An isoleucine on a helix of Vairimorpha MAD1, a spindle assembly checkpoint component, met several side chains of the starting nanobody at once. Nearby, a target strand paired with the nanobody's CDR2 backbone. Every structure and binding effect described here was computed, and none was measured.

Target: MTSPLASITTDFENLKEYFIKYKKYITGILGYKIDLKDDKIILSSLYSFDSEDLLIFNINKENLELVNNSFASQFNNEIQIYLIKGGSVPAFLSAVTLNLFNQKTFT

Starting binder: EVQLQASGGGLVQAGGSLRLSCAASRSIKGFKSMGWYRQAPGKQRELVASITRQGNTYYPDSVKGRFAISRDNAENTVYLQMNSLKPEDTAVYYCNTYTPGGRQFWGQGTQVTVSS

The two are predicted to dock like this:
Amino acid sequence: MTSPLASITTDFENLKEYFIKYKKYITGILGYKIDLKDDKIILSSLYSFDSEDLLIFNINKENLELVNNSFASQFNNEIQIYLIKGGSVPAFLSAVTLNLFNQKTFT
Amino acid sequence: EVQLQASGGGLVQAGGSLRLSCAASRSIKGFKSMGWYRQAPGKQRELVASITRQGNTYYPDSVKGRFAISRDNAENTVYLQMNSLKPEDTAVYYCNTYTPGGRQFWGQGTQVTVSS
Repeated sequence: MTSPLASITTDFENLKEYFIKYKKYITGILGYKIDLKDDKIILSSLYSFDSEDLLIFNINKENLELVNNSFASQFNNEIQIYLIKGGSVPAFLSAVTLNLFNQKTFT
Repeated sequence: EVQLQASGGGLVQAGGSLRLSCAASRSIKGFKSMGWYRQAPGKQRELVASITRQGNTYYPDSVKGRFAISRDNAENTVYLQMNSLKPEDTAVYYCNTYTPGGRQFWGQGTQVTVSS
């Protein structure tokens, strides 16, 4: 006999399992582990060398602001080309991925 | 061809605020990004704020937390709200845009002078 609390607990466990699987595939496809915390979007590249190497966006209502931390400052060229001139966060993130991939693979 | 007209500069005491406006001669809705740059005497022009078509922003450390860029597609205007102004912010301020074709257009400058 299943109590209402046991049924609710099982539903939460099923949802958690689905979410974990979903995050795993998205991380593998896009190359970033993405977390949302305290009105910030925190991105950790699969190709970063250090766990503190994070790209961070502040969320201001519906807009994102790239935080110019020490890690982001290493990508000033990519910021200029893809974010400022190109107007594209996705293009910027892709360029960072390629830069880090090249550093790990060829340097 | 795009014409940009910057306005709102002036003289202000340190700690004060100013709001700059940049009006475009045509719709800004399709522009990839718009931005504000400044140039002090004897120095190179530097970016102080950028905003994408989707509203995503970027600021260098020198103005972070003090300046805010915004755009109003209905008014074809981009704004720069400047708070907590310092004498180091004294410069000619220029607005700028990148079109879908990748071309860059500049407005004329507006002088901002911050007295100590």

Numbering runs sequentially along each chain and follows no antibody scheme. All swaps were in the binder, and each mutant was compared with the baseline, the best design up to that point.

## Mutant 1: T57→V/Y98→R

In CDR2, T57 formed backbone hydrogen bonds with target L64 and L66, while Y98 in CDR3 lay against target K85. This variant was predicted to lose much of its affinity. It had no reliable pose. Arginine may have been repelled by K85, but the swaps were not tested separately.

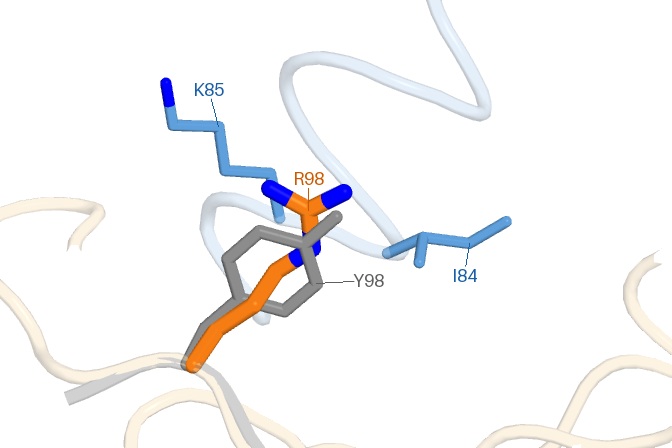
Y98→R overlaid on the baseline pose near target I84 and K85, with the old side chain gray, the new one orange and target residues blue. These views use one predicted model apiece and draw its polar contacts as dashes; the text counts only contacts that most of the models share.

## Mutant 2: Y58→F

CDR2's Y58 rested on target L66, N68, I79 and I84. Removing its hydroxyl left predicted affinity about as it was. Phenylalanine kept all but the I84 contact, suggesting that the ring did most of the work.

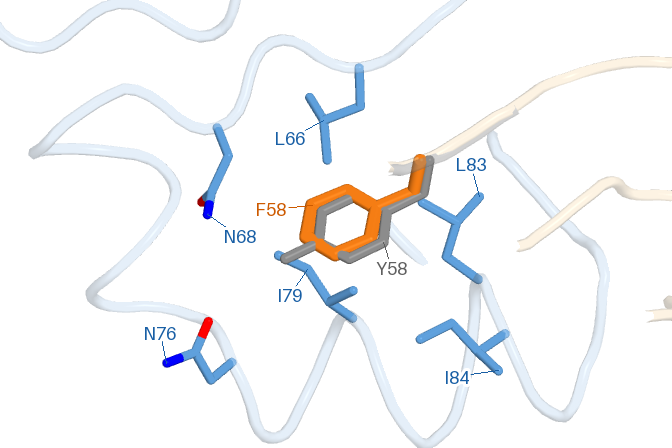
Y58→F among target L66, N68, I79 and I84.

## Mutant 3: S33→D/G55→N

S33 in CDR1 hydrogen-bonded to the backbone of target I84, and G55 in CDR2 grazed target N63 and L64. Compared with the baseline, the pair was predicted to reduce affinity sharply. No dependable pose emerged. Aspartate would be a poor partner for a backbone carbonyl, although this mutant could not single it out.

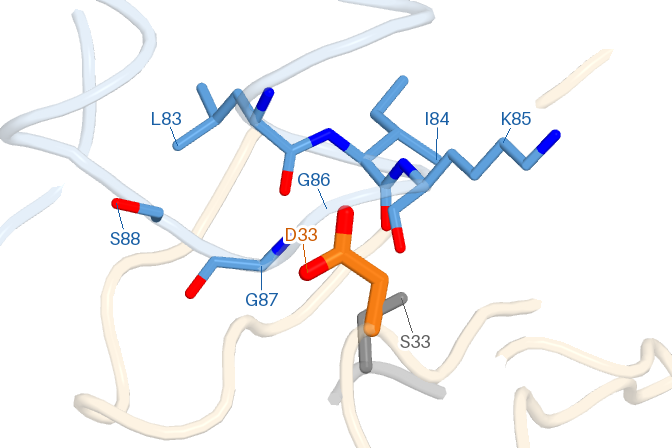
S33→D overlaid on the baseline pose beside target L83 through S88.

## Mutant 4: Y59→E

Y59 in CDR2 leaned on target E65. The glutamate variant suffered a large predicted loss of affinity. The complex could not be modelled with confidence, plausibly because an aromatic contact had given way to neighbouring negative charges.

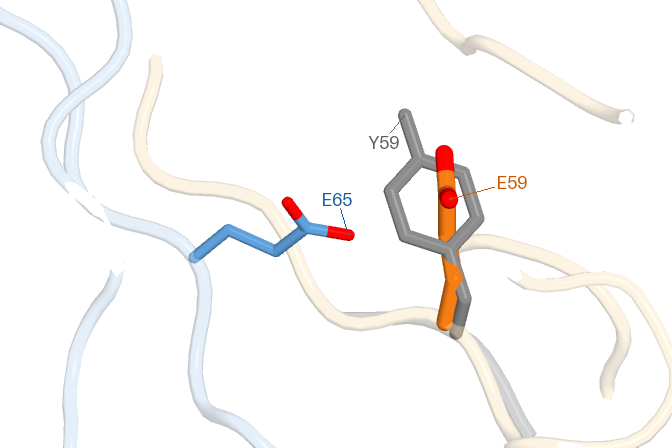
Y59→E with target E65.

## Mutant 5: N56→V

CDR2's N56 hydrogen-bonded to the backbone of target L64 and touched L64 and V89. The swap greatly improved predicted affinity and became the baseline. Valine gave up the hydrogen bond but reached target F57 as well as L64 and V89, a hydrophobic cluster that probably suited it better than an amide. Elsewhere, binder Y58 gained a hydrogen bond to target N68, and binder Y98 met target I84.

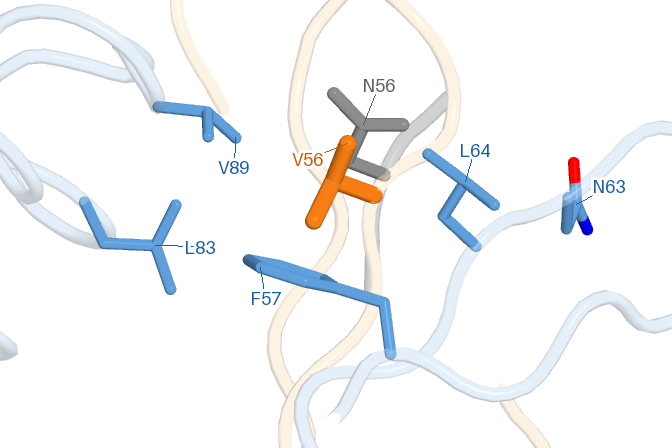
N56→V among target F57, L64 and V89.

## Mutant 6: K32→M/G55→N

K32 in CDR1 sat against target G86, and binder G55 only brushed target N63 and L64. Together the swaps were predicted to preserve affinity, and neither was kept. Methionine still touched G86, while asparagine contacted N63 and made a backbone hydrogen bond with L64. These additions brought no evident net benefit.

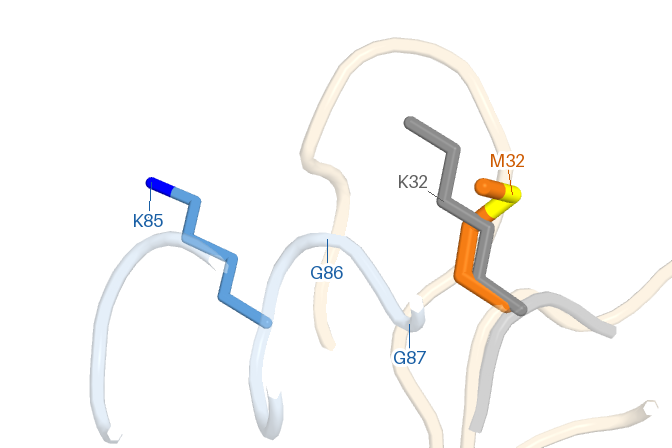
K32→M beside target K85, G86 and G87.

## Mutant 7: Y58→F

Binder Y58 now had a hydrogen bond to target N68 on top of its packing with L66, N68, I79 and I84. The phenylalanine variant roughly kept its predicted affinity, so the baseline stood. It lost that bond and the I84 contact, implying that neither was essential.

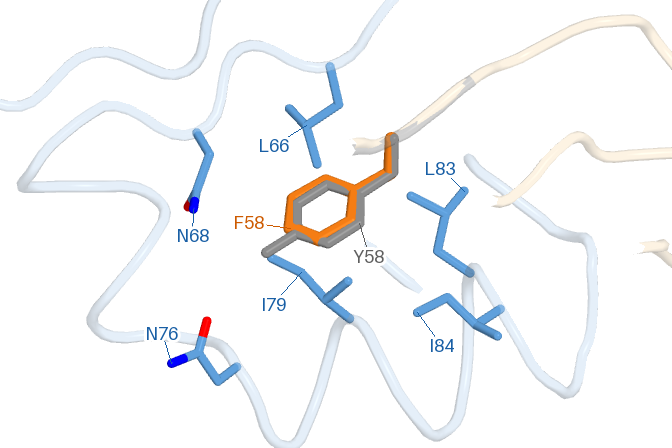
Y58→F in the V56 background, near target L66, N68, I79 and I84.

## Mutant 8: Y58→F/Y98→D

Y58 lay on the same target patch, and Y98 touched target I84 and K85. This combination severely weakened predicted affinity. F58 kept the packing without the hydrogen bond, while D98 touched only K85. Since Y58→F alone had been neutral, aspartate was the likely cause, its charge apparently no substitute for a ring against I84 and the lysine's hydrocarbon stem.

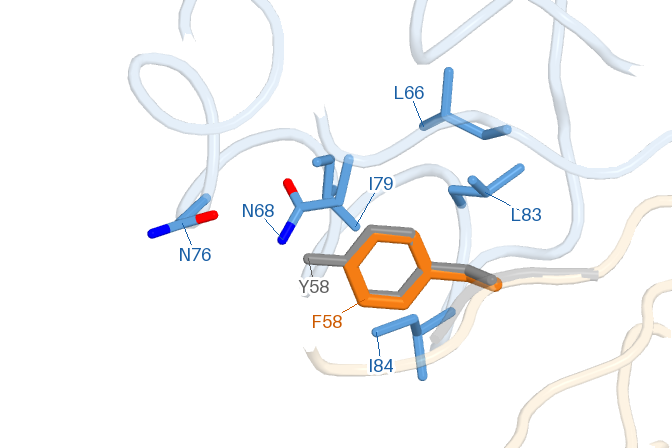
The Y58→F half of the pair, with target L66, N68, I79 and I84.

## Mutant 9: G55→N/Y58→F

G55 made only glancing contact with target N63 and L64, and Y58 had its packing and its hydrogen bond to target N68. The pair was predicted to enhance affinity and became the baseline. N55 settled against N63 and bonded to L64 through the backbone, while F58 held L66, N68 and I79.

Y58→F alone had changed little, which pointed to N55 firming up the strand pairing. Yet G55→N had brought no gain alongside K32→M, so the benefit may have depended on the combination.

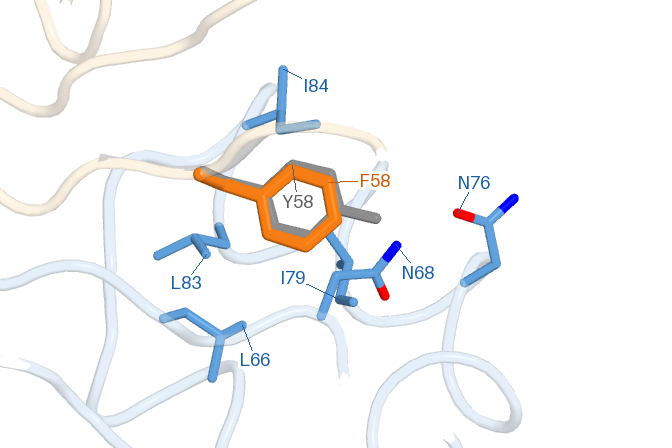
Y58→F, made alongside G55→N, with target L66, N68 and I79.

## Mutant 10: S33→T

S33 hydrogen-bonded to the backbone of target I84. The threonine variant held its predicted affinity and was not adopted. The bond survived, and both T33 and binder F58 now touched I84. Retaining a hydroxyl may explain the tolerance, while the extra packing seemed to add little.

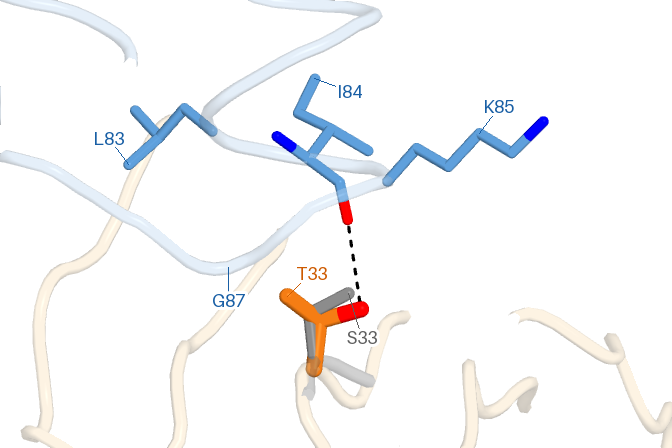
S33→T near target L83, I84, K85 and G87.

## Mutant 11: K29→S

K29 in CDR1 had no persistent contact with the target. Shortening it left predicted affinity essentially unchanged. Serine made no lasting contact either, as expected of a position outside the interface.

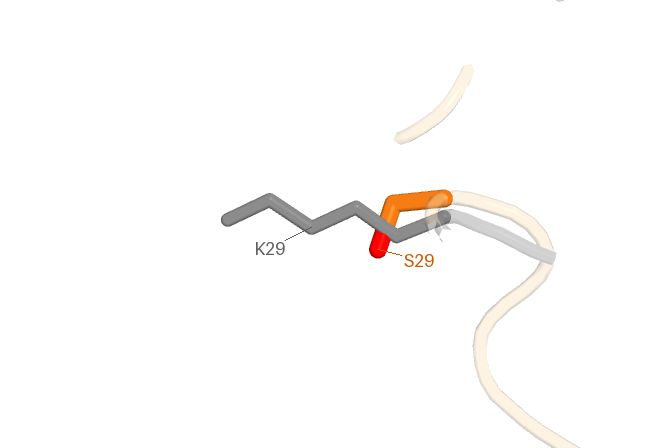
K29→S, with no target residue close enough to draw.

## Mutant 12: K32→R

K32 rested on target G86. Arginine was predicted to maintain the baseline's affinity. It touched the same glycine, as methionine had, suggesting a contact that accepted various long side chains.

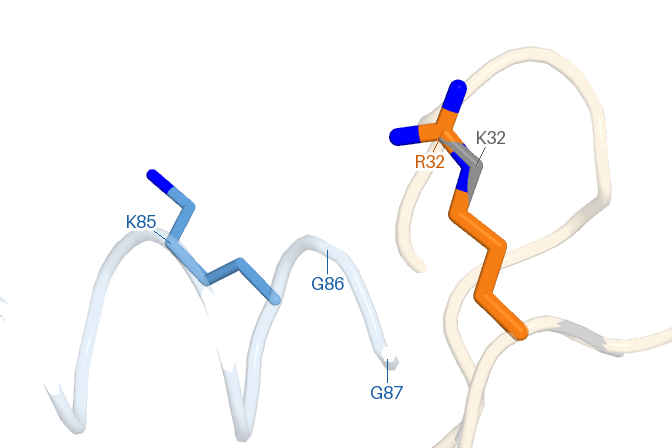
K32→R beside target K85, G86 and G87.

## Mutant 13: N55→K/T57→D

Both binder residues touched target N63 and bonded to the strand's backbone, N55 at L64 and T57 at L64 and L66. This variant lost predicted affinity. Yet the backbone bonds remained, K55 formed a salt bridge with target E62, and D57 hydrogen-bonded to N63 and touched E65. Placing aspartate beside E65 may have cost more than the new bonds returned, though neither swap was isolated.

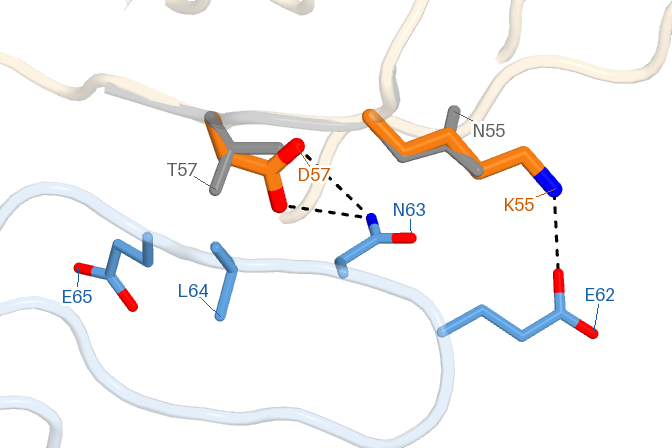
N55→K/T57→D along target E62, N63, L64 and E65.

## Mutant 14: F58→V

F58 covered target L66, N68 and I79. Replacing it with valine weakened predicted affinity. The smaller side chain touched I79 and L83 but lost L66 and N68, so hydrophobicity without the ring's reach was apparently insufficient.

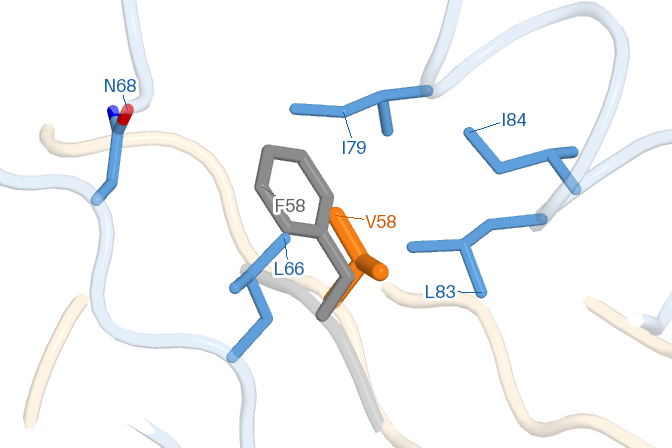
F58→V among target L66, N68, I79 and L83.

## Mutant 15: T57→L

T57 touched target N63 and paired with the backbone of L64 and L66. Leucine was predicted to preserve affinity, and the baseline stayed. It retained those interactions and added target E65, consistent with a position that worked mainly through its backbone.

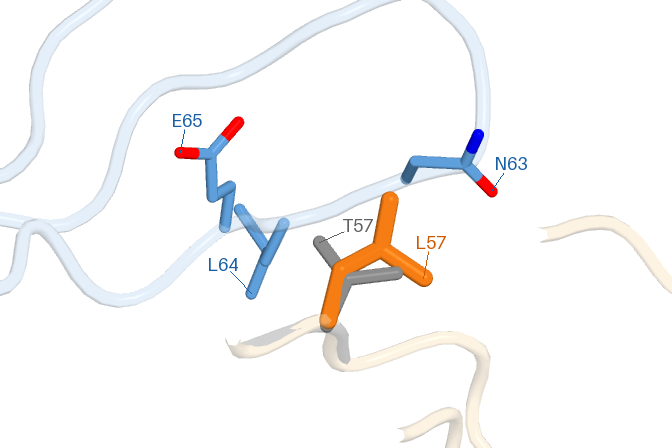
T57→L beside target N63, L64 and E65.

## Mutant 16: T57→H/Y59→T

T57 held the same strand contacts, and Y59 lay against target E65. The double variant showed a steep drop in predicted affinity. H57 kept the backbone pairing, hydrogen-bonded to N63 and touched E65, whereas T59 scarcely reached E65 and N68. Losing the ring was the likelier cause, given Y59→E, but histidine could not be cleared.

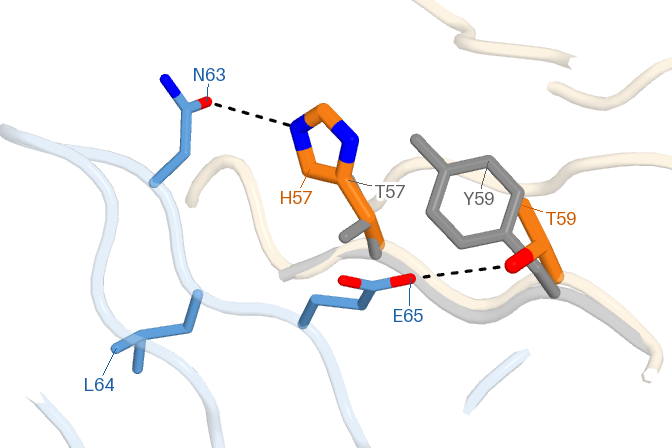
T57→H/Y59→T beside target N63, L64 and E65.

## Mutant 17: K32→R/S33→T

K32 touched target G86, and S33 bonded to the backbone of target I84. Combining these swaps left predicted affinity about level. Both interactions persisted, and T33 gained packing on I84 while binder Y98 lost it, perhaps an even trade.

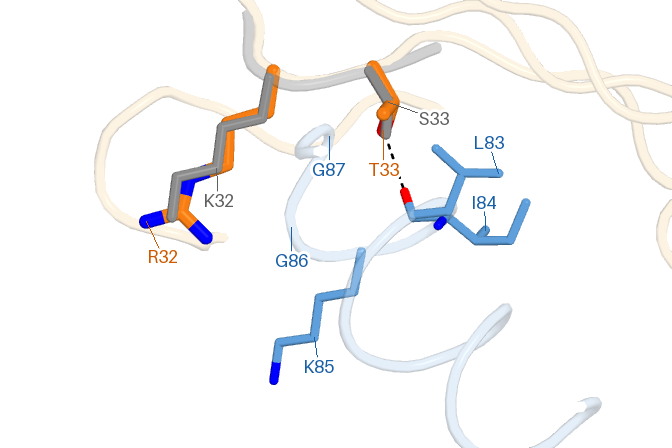
K32→R/S33→T along target L83 through G87.

## Mutant 18: V56→L

V56 nestled against target F57, L64 and V89. Leucine was predicted to reduce affinity relative to the baseline. It kept those contacts and added target L83, so lost contacts did not explain the decline. Possibly the longer side chain crowded the cluster, or suited the strand less well than beta-branched valine.

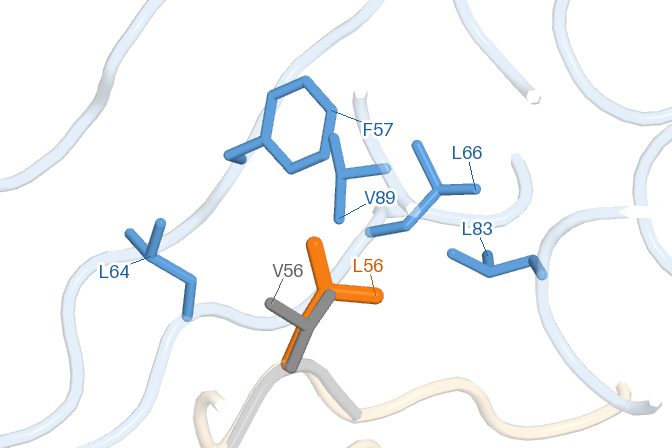
V56→L among target F57, L64, L83 and V89.

## What the predictions favored

The best design was mutant 9, carrying G55→N/N56→V/Y58→F. It had a confidently modelled interface and far higher predicted affinity than the starting binder.

Final binder: EVQLQASGGGLVQAGGSLRLSCAASRSIKGFKSMGWYRQAPGKQRELVASITRQNVTFYPDSVKGRFAISRDNAENTVYLQMNSLKPEDTAVYYCNTYTPGGRQFWGQGTQVTVSS

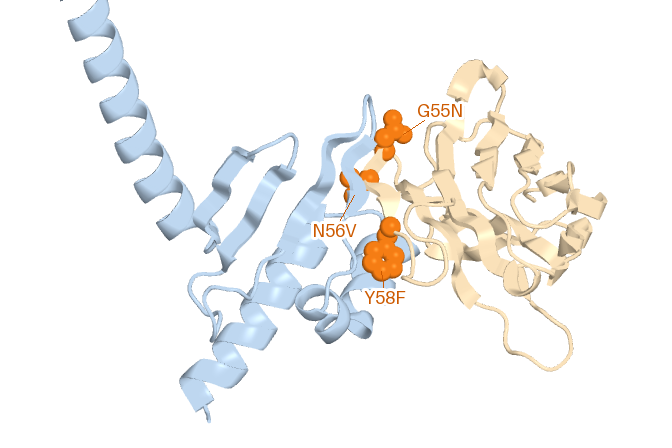
The final complex, with the target pale blue, the binder pale orange and the changed side chains as orange spheres.

The predictions favored a CDR2 that paired with the target strand at L64 and L66 through the backbone of binder positions 55 and 57, with asparagine at 55 and threonine or leucine at 57. Position 56 did best with a compact hydrophobic side chain against target F57, L64 and V89, valine beating both asparagine and leucine. Position 58 preferred an aromatic ring across target L66, N68 and I79.

Binder Y59 on target E65 and Y98 on target I84 and K85 appeared worth keeping, as did serine or threonine at 33 for the bond to I84's backbone. Positions 29 and 32 tolerated the swaps tried. The predictions argued against a small side chain at 58, a larger one at 56, and acidic residues at 59 or 98. Aspartate at 33 or 57 was also suspect, though seen only in paired swaps. Extra contacts, even a salt bridge, did not reliably raise predicted affinity.